# Designing a minibinder against phosphopantetheine adenylyltransferase

The target is phosphopantetheine adenylyltransferase from Bacillota.

Target sequence: MKKIAVYNGSFDPVTNGHLDIIERAAKIFDILYVTVAIHPTKVGLFTIEQRKELLKKATAHLKNVIVDSTDELFMDYVKKVNGQVLIRGLRSTTDFDYELQYAQSNQYLNSQIEIMYLMTKPSHSFISSSVVKEIASYHKPLTGLVPECVEDALKKVYQDQ

Starting binder sequence: DGSIIFVLKGKTLSIFFLNASKEEMREAVEVAVKAAKKFGLKLPDYVYYKEEDKDEIEIIPISELLQ

In silico complex, binder last:
């Protein structure tokens, strides 16, 4: 039986912090779904299709990664793709308490779903899509923060400003 | 380069370390103890430690990492 994991997020856009988690999870599981979570009331910088395209480019070297999107409740999505493990990134040990509150609120502590919490590298713990967008809006270099394709996409977004 | 991995199934917690220092392991275990008390989790009797350059997984009694 193949071991299938799911890592979801907004990925607006994907960062090197996300890729650290994706690359580590892809080494562990036979299939890794990297799934853009659609929030109908939240307006992002990139469209869902743009986010998926950037993810596909950034993960092209990983043959067992499947890029997808969903507007379903995440646990329903995990069941639909026959996922066995939910991947969560932690930026610090402080985030673990918050993540457990999240798991309790979503009834995960009373379920049989397995959750794997992967700590990001210290050098990547400050990298968020919001920070990346802010830096790009000032026309500053994004070296080491995002993949080249993401840097190019952000430059196009802000080139008229 | 140390990595900490928490795995939760129901209320059962497992802890895995890759290249983590002794101090990093103790800090992670302390966090896990506090979380277990707060959320009613079952702490593992053992944690798993691996160095990237070695094939062998070391099994460490969690009691050795408690304060």
């Amino acid at each position: 039986m193949k071991k299938i994991a799911v890592y979801n997020g907004s990925f607006d856009p994907v960062t090197n912090g996300h890729l650290d988690i994706i690359e580590r999870a892809a080494k562990i599981f036979d299939i890794l779904y990297v799934t853009v979570a659609i929030h109908p009331t939240k307006v992002g910088l990139f469209t869902i299709e743009q986010r998926k395209e950037l993810l596909k480019k950034a993960t092209a070297h990983l043959k067992n990664v499947i890029v997808d999107s969903t507007d379903e409740l995440f646990m329903d999505y995990v069941k639909k793709v026959n996922g066995q493990v939910l991947i969560r990134g932690l930026r610090s040990t402080t985030d673990f308490d918050y993540e457990l509150q999240y798991a309790q609120s979503n009834q995960y502590l009373n379920s049989q779903i397995e959750i794997m919490y992967l700590m990001t590298k210290p050098s990547h713990s400050f990298i968020s899509s919001s920070v990346v967008k802010e830096i790009a809006s000032y026309h500053k270099p994004l070296t080491g923060l995002v993949p080249e394709c993401v840097e190019d996409a952000l430059k196009k977004v802000y080139q008229d400003q | 380069d140390g990595s900490i991995i928490f795995v939760l199934k129901g209320k059962t917690l497992s802890i895995f370390f890759l290249n983590a220092s002794k101090e990093e392991m103790r800090e992670a275990v302390e966090v896990a103890v506090k979380a277990a008390k707060k959320f009613g989790l079952k702490l593992p009797d053992y944690v798993y430690y691996k160095e990237e350059d070695k094939d062998e997984i070391e099994i460490i009694p969690i009691s050795e990492l408690l304060q």

Every structure and every effect on binding described here is a computational prediction, not an experimental measurement.

## 1. K42->N

The first design changes binder K42, a loop residue with no lasting target contact, to asparagine. The modelled interface is essentially unchanged. Asparagine does not engage the target either, which probably explains why removing the charge matters so little. The starting design remains the current lead.

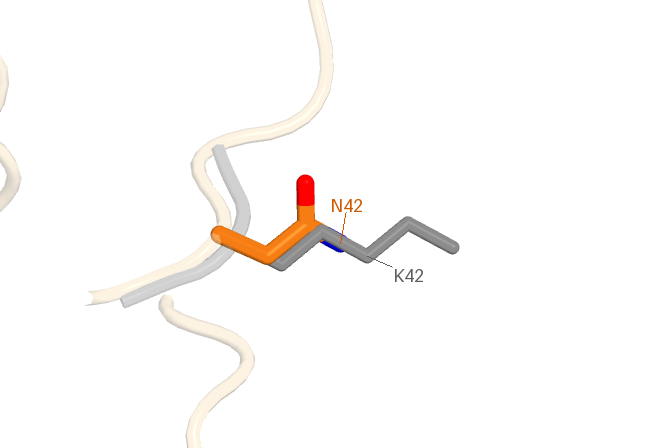
K42->N, with the old side chain gray and the new one orange; target residues, blue in close-ups, are too distant to appear here. The close-ups each come from a single predicted structure, whose polar contacts are dashed; the discussion ignores those that don't recur across predictions.

## 2. F39->K

Lysine replaces F39, whose ring projects from the binder's first helix onto target D97, L100, Q101 and Q104. The result is a predicted loss, so F39 stays. Lysine hydrogen-bonds to target Q101 and still lies against L100, but gives up D97 and Q104. A thin, flexible chain probably covers this helical surface less well than a broad ring.

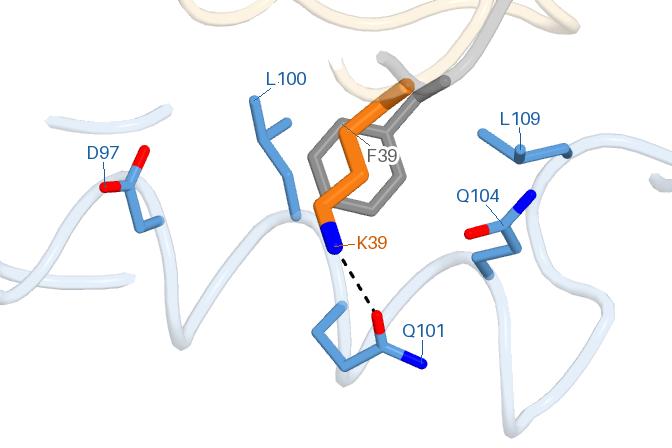
F39->K with target D97, L100, Q101, Q104 and L109.

## 3. S3->L

S3, on the binder's first strand, only grazes target R24 and now becomes leucine. The modelled interface improves, and this design becomes the current lead. Leucine rests against R24, plausibly because arginine offers a stretch of hydrocarbon as well as a charge. Farther along, binder K9 gains a salt bridge to target E114, and the backbone of binder G10 a hydrogen bond to target Q107; both may contribute.

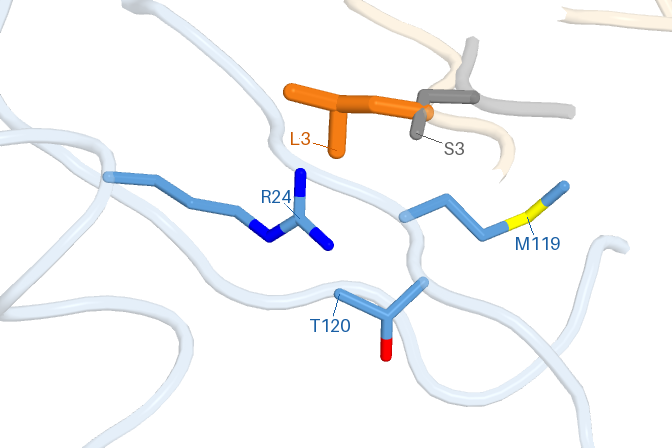
S3->L with target R24, M119 and T120.

## 4. A20->V

Valine takes the place of A20, a binder loop residue with no persistent target contact. The change is predicted to stabilize the complex and joins L3 in the current lead. V20 reaches target K121, while binder L3 adds a contact with target L118. The branched side chain seems to span a gap that alanine's methyl group cannot.

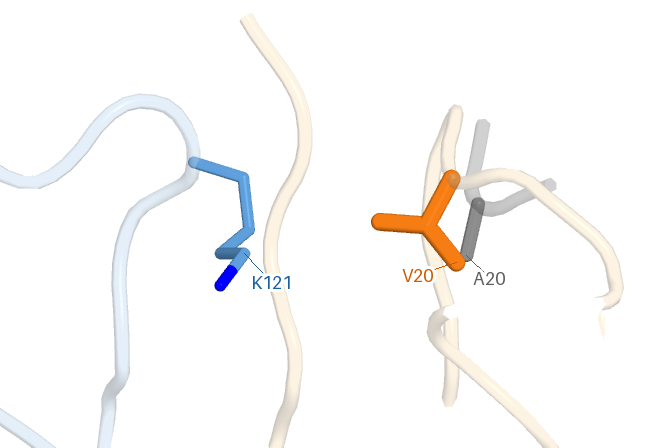
A20->V beside target K121.

## 5. V7->D

On the binder's first strand, V7 lies against target M116. Changing it to aspartate is strongly disfavored by the calculation, and valine is kept. D7 finds no lasting partner, and binder L3, K9 and G10 lose their respective contacts with target R24, E114 and Q107. A likely cause is the new negative charge near target E114, which could unsettle the strand along its length.

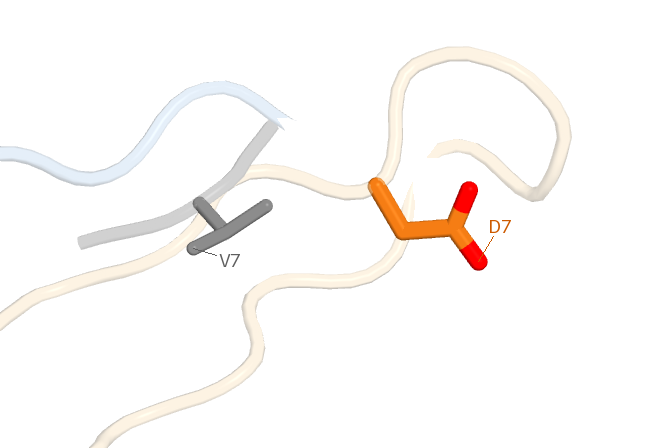
V7->D, with the old binder laid onto the new pose and no target residue near enough to draw.

## 6. L13->Y

This design puts tyrosine at L13, which touches target F96 from the binder's second strand. A large predicted loss follows, so the current lead stands. Tyrosine still meets F96, and although binder G10 loses its hydrogen bond to target Q107, other contacts form. The contacts alone do not explain so large an effect; the longer, polar-tipped ring may fit poorly in a space that suits leucine.

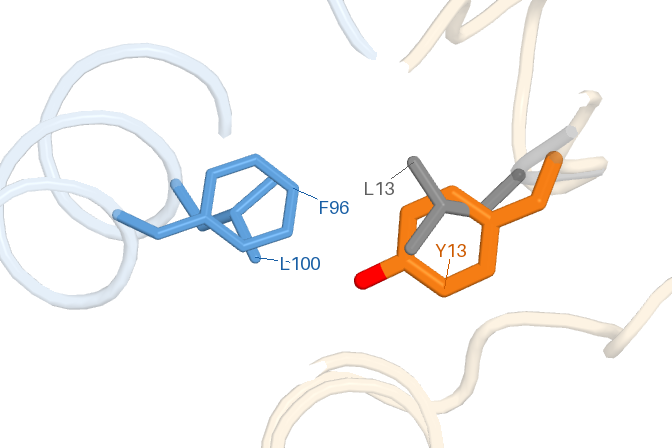
L13->Y with target F96 and L100.

## 7. Y49->V

Y49, on the binder's third strand, has no regular partner on the target and is changed to valine. The calculation registers little difference, and the change is not kept. Valine also stays clear of the target, so this position appears to have little bearing on the interface.

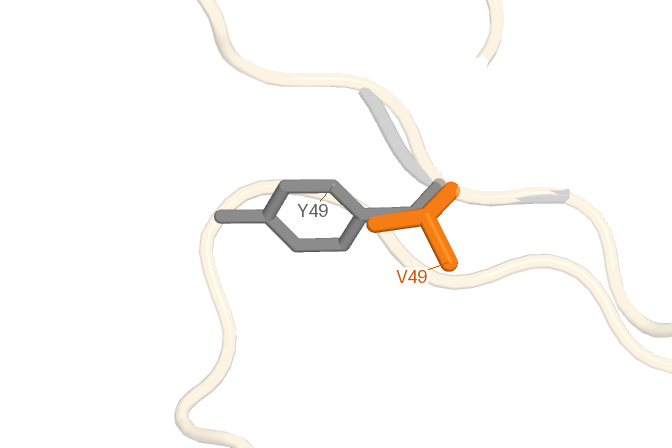
Y49->V, with no target residue close enough to show.

## 8. V31->R

Arginine replaces V31, which leans on target T93 from the binder's first helix. Predicted binding holds level, and the current lead keeps valine. R31 contacts target T93 and T94 and hydrogen-bonds to the T93 backbone. The cost of ordering a long side chain and partly removing it from water may cancel these additions.

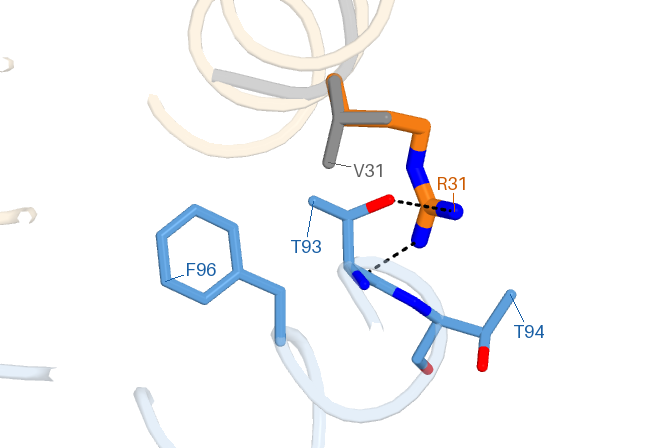
V31->R with target T93, T94 and F96.

## 9. V7->S

Binder V7, the neighbor of target M116, now becomes serine. The change is computed to be neutral and is not carried forward. Serine trades the M116 contact for a hydrogen bond to target E114. Set beside design 5, this suggests that aspartate's problem is its charge more than the missing valine: a hydroxyl can donate a hydrogen bond to a glutamate that would repel a carboxylate.

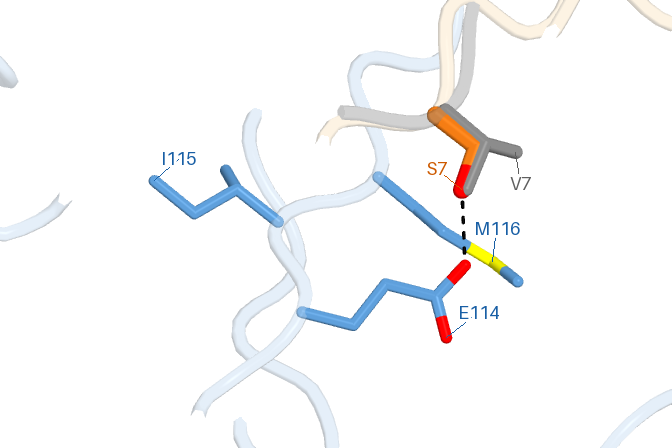
V7->S with target E114, I115 and M116.

## 10. K38->R

K38, in the binder's first helix, forms a salt bridge with target D97. With arginine in its place, there is neither a predicted gain nor a loss, and lysine stays. R38 remains against D97 without the salt bridge, which suggests that this particular ion pair is not essential.

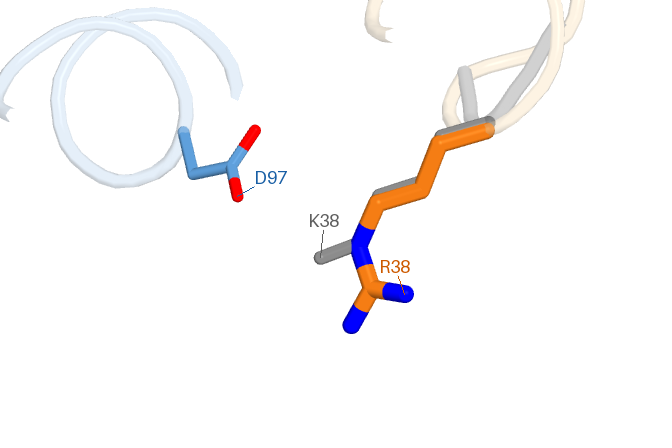
K38->R beside target D97.

## 11. L3->S

Binder L3, which in the current lead touches target R24, L118 and T120, returns to serine. The modelled interface deteriorates, so leucine is retained. Serine hydrogen-bonds to R24 but no longer covers L118 or T120. That polar contact apparently cannot replace leucine's packing, even with binder V20 present.

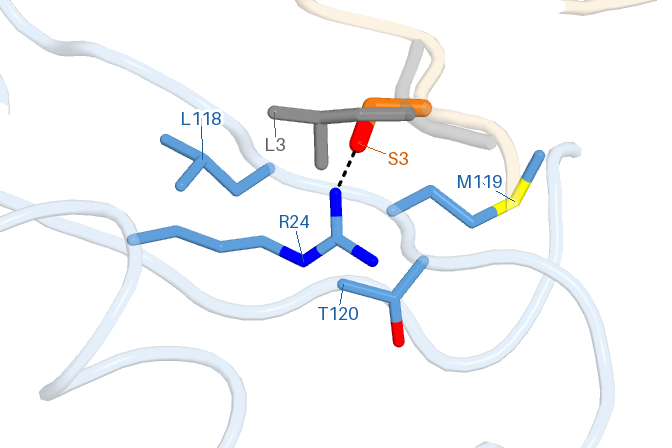
L3->S with target R24, L118, M119 and T120.

## 12. I4->V

I4, on the binder's first strand, pairs its backbone with that of target M119 and rests against M119 and K121. Shortening it to valine leaves the prediction about where it was, and the current lead is unchanged. V4 preserves all these contacts, probably because it shares the beta-branched shape that suits a strand.

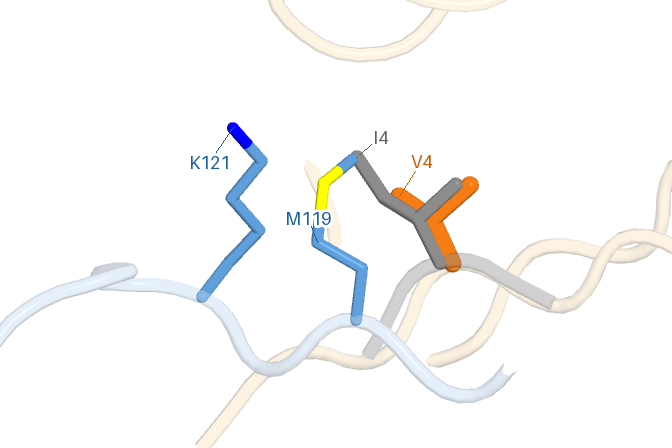
I4->V with target M119 and K121.

## 13. L3->K

Lysine is substituted for binder L3, which sits among target R24, L118 and T120. This is computed to be unfavorable, and the change is dropped. K3 loses the contacts with L118 and T120 and, while still touching R24, brings a positive charge close to it. Repulsion and reduced nonpolar packing probably both contribute.

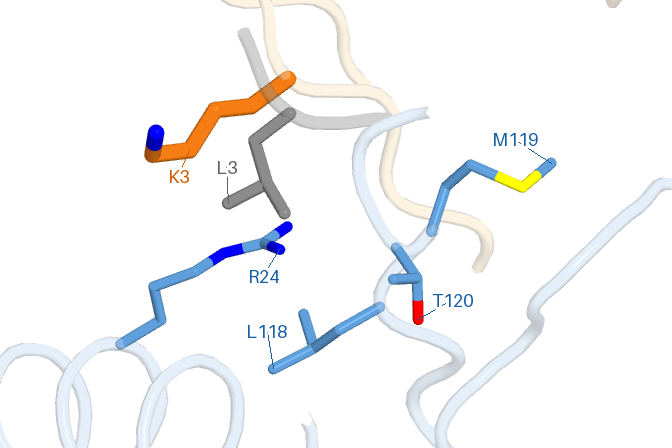
L3->K with target R24, L118, M119 and T120.

## 14. L3->G

Glycine at binder L3 removes the side chain that meets target R24, L118 and T120. The change is predicted to destabilize the complex severely, so L3 stays. G3 only brushes R24, and binder K9 and G10 let go of target E114 and Q107. Glycine offers almost nothing to pack with, and its flexibility may also loosen the strand, which would explain a larger penalty than serine's.

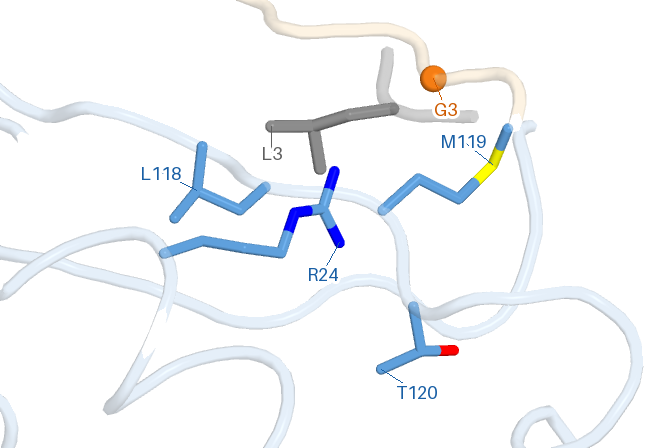
L3->G with target R24, L118, M119 and T120.

## 15. F39->W

Binder F39, spread across target D97, L100, Q101 and Q104, becomes tryptophan. The calculation has no clear preference, and phenylalanine remains. W39 covers the same residues and adds a hydrogen bond to D97. Together with design 2, this suggests that broad coverage matters more here than an extra hydrogen bond.

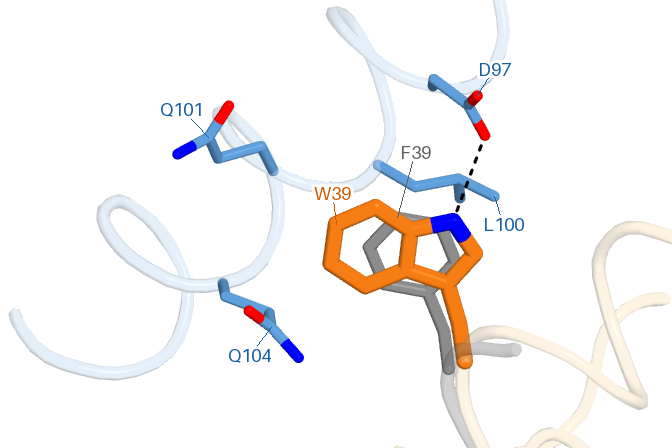
F39->W with target D97, L100, Q101 and Q104.

## 16. G2->W

Near the start of the binder's first strand, G2 shares a backbone hydrogen bond with target K121. Introducing tryptophan has little predicted effect, and the current lead stands. W2 lies along target M119, T120, K121 and P122, and its backbone bonds to R24 instead of K121. The added packing may be offset elsewhere, as binder G10 and L13 part from target Q107 and F96.

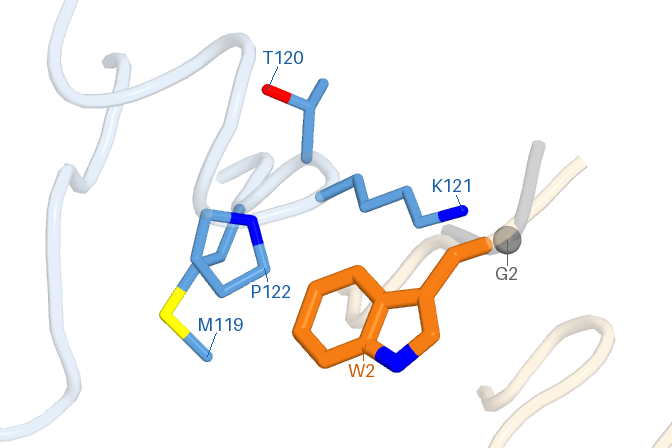
G2->W with target M119, T120, K121 and P122.

## 17. G10->T

Threonine replaces G10, a binder loop residue whose backbone hydrogen-bonds to target Q107. The modelled interface comes out about even, so glycine is kept. T10 loses that bond and only skims target S111 and Q112, but binder K11 now touches target L109 and hydrogen-bonds to N110. The loop seems to exchange one set of contacts for a comparable one.

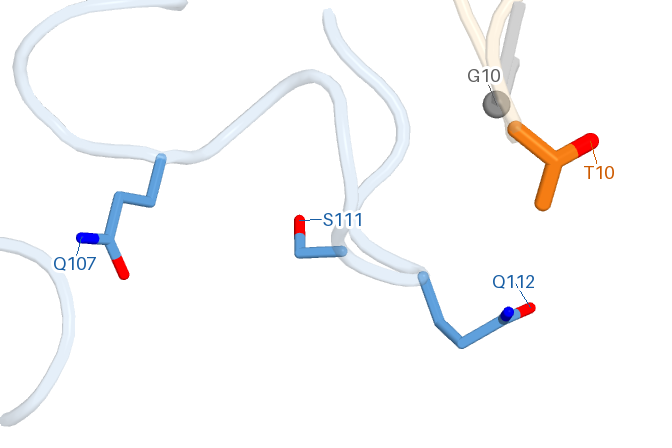
G10->T with target Q107, S111 and Q112.

## 18. K9->E

K9 ends the binder's first strand and rests against target E114. Changing it to glutamate brings a large predicted loss, and lysine is retained. E9 leaves E114 and makes only glancing contact with target I113, while binder G10 and L13 lose hold of target Q107 and F96. As in design 5, repulsion from E114 is a plausible cause.

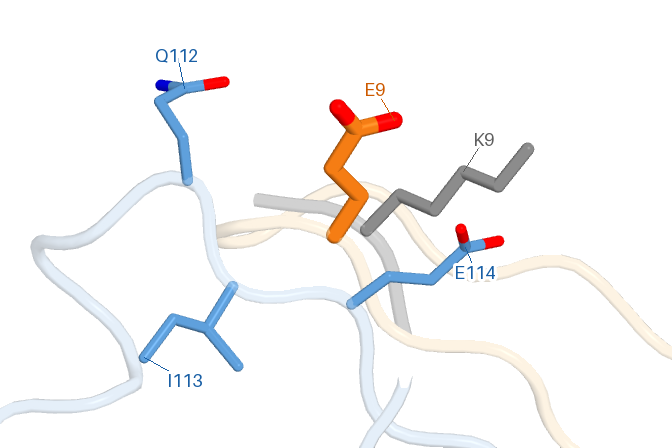
K9->E with target Q112, I113 and E114.

## The resulting design

The best design overall is design 4, which carries S3->L and A20->V. The calculation strongly favors it over the starting binder, and its interface is predicted with confidence.

Final binder sequence: DGLIIFVLKGKTLSIFFLNVSKEEMREAVEVAVKAAKKFGLKLPDYVYYKEEDKDEIEIIPISELLQ

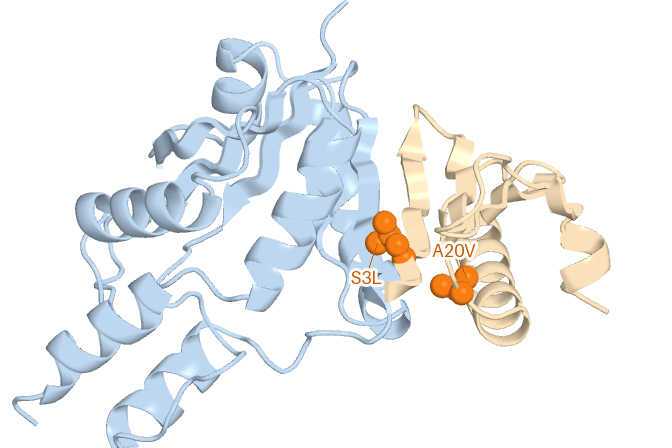
The whole final complex, with the target pale blue, the binder pale orange and the changed side chains, L3 and V20, as orange spheres.

## What this target wants from a binder

The predictions favor a binder strand that pairs with the target's own, with backbone hydrogen bonds from binder D1 and G2 to target K121, I4 to M119, F6 to Y117 and L8 to I115. Nonpolar side chains surround this pairing. Binder position 3 does best with leucine, against target R24, L118 and T120; position 4 accepts isoleucine or valine; and valine is favored over alanine at loop position 20, where it reaches target K121. Binder I5 and F6 also pack against the target, though no design tests them.

Along the target helix from T93 to Q104, the predictions favor an aromatic ring at binder position 39 and leucine over tyrosine at position 13. Binder positions 31 and 38 tolerate arginine without benefit.

The changes to avoid, according to the calculation, are acidic residues at binder positions 7 and 9 near target E114, lysine at 3 or 39, serine or especially glycine at 3, and tyrosine at 13. Extra hydrogen bonds or bulk do not reliably help: both predicted gains come from replacing a small residue with a moderately larger nonpolar one that reaches the target.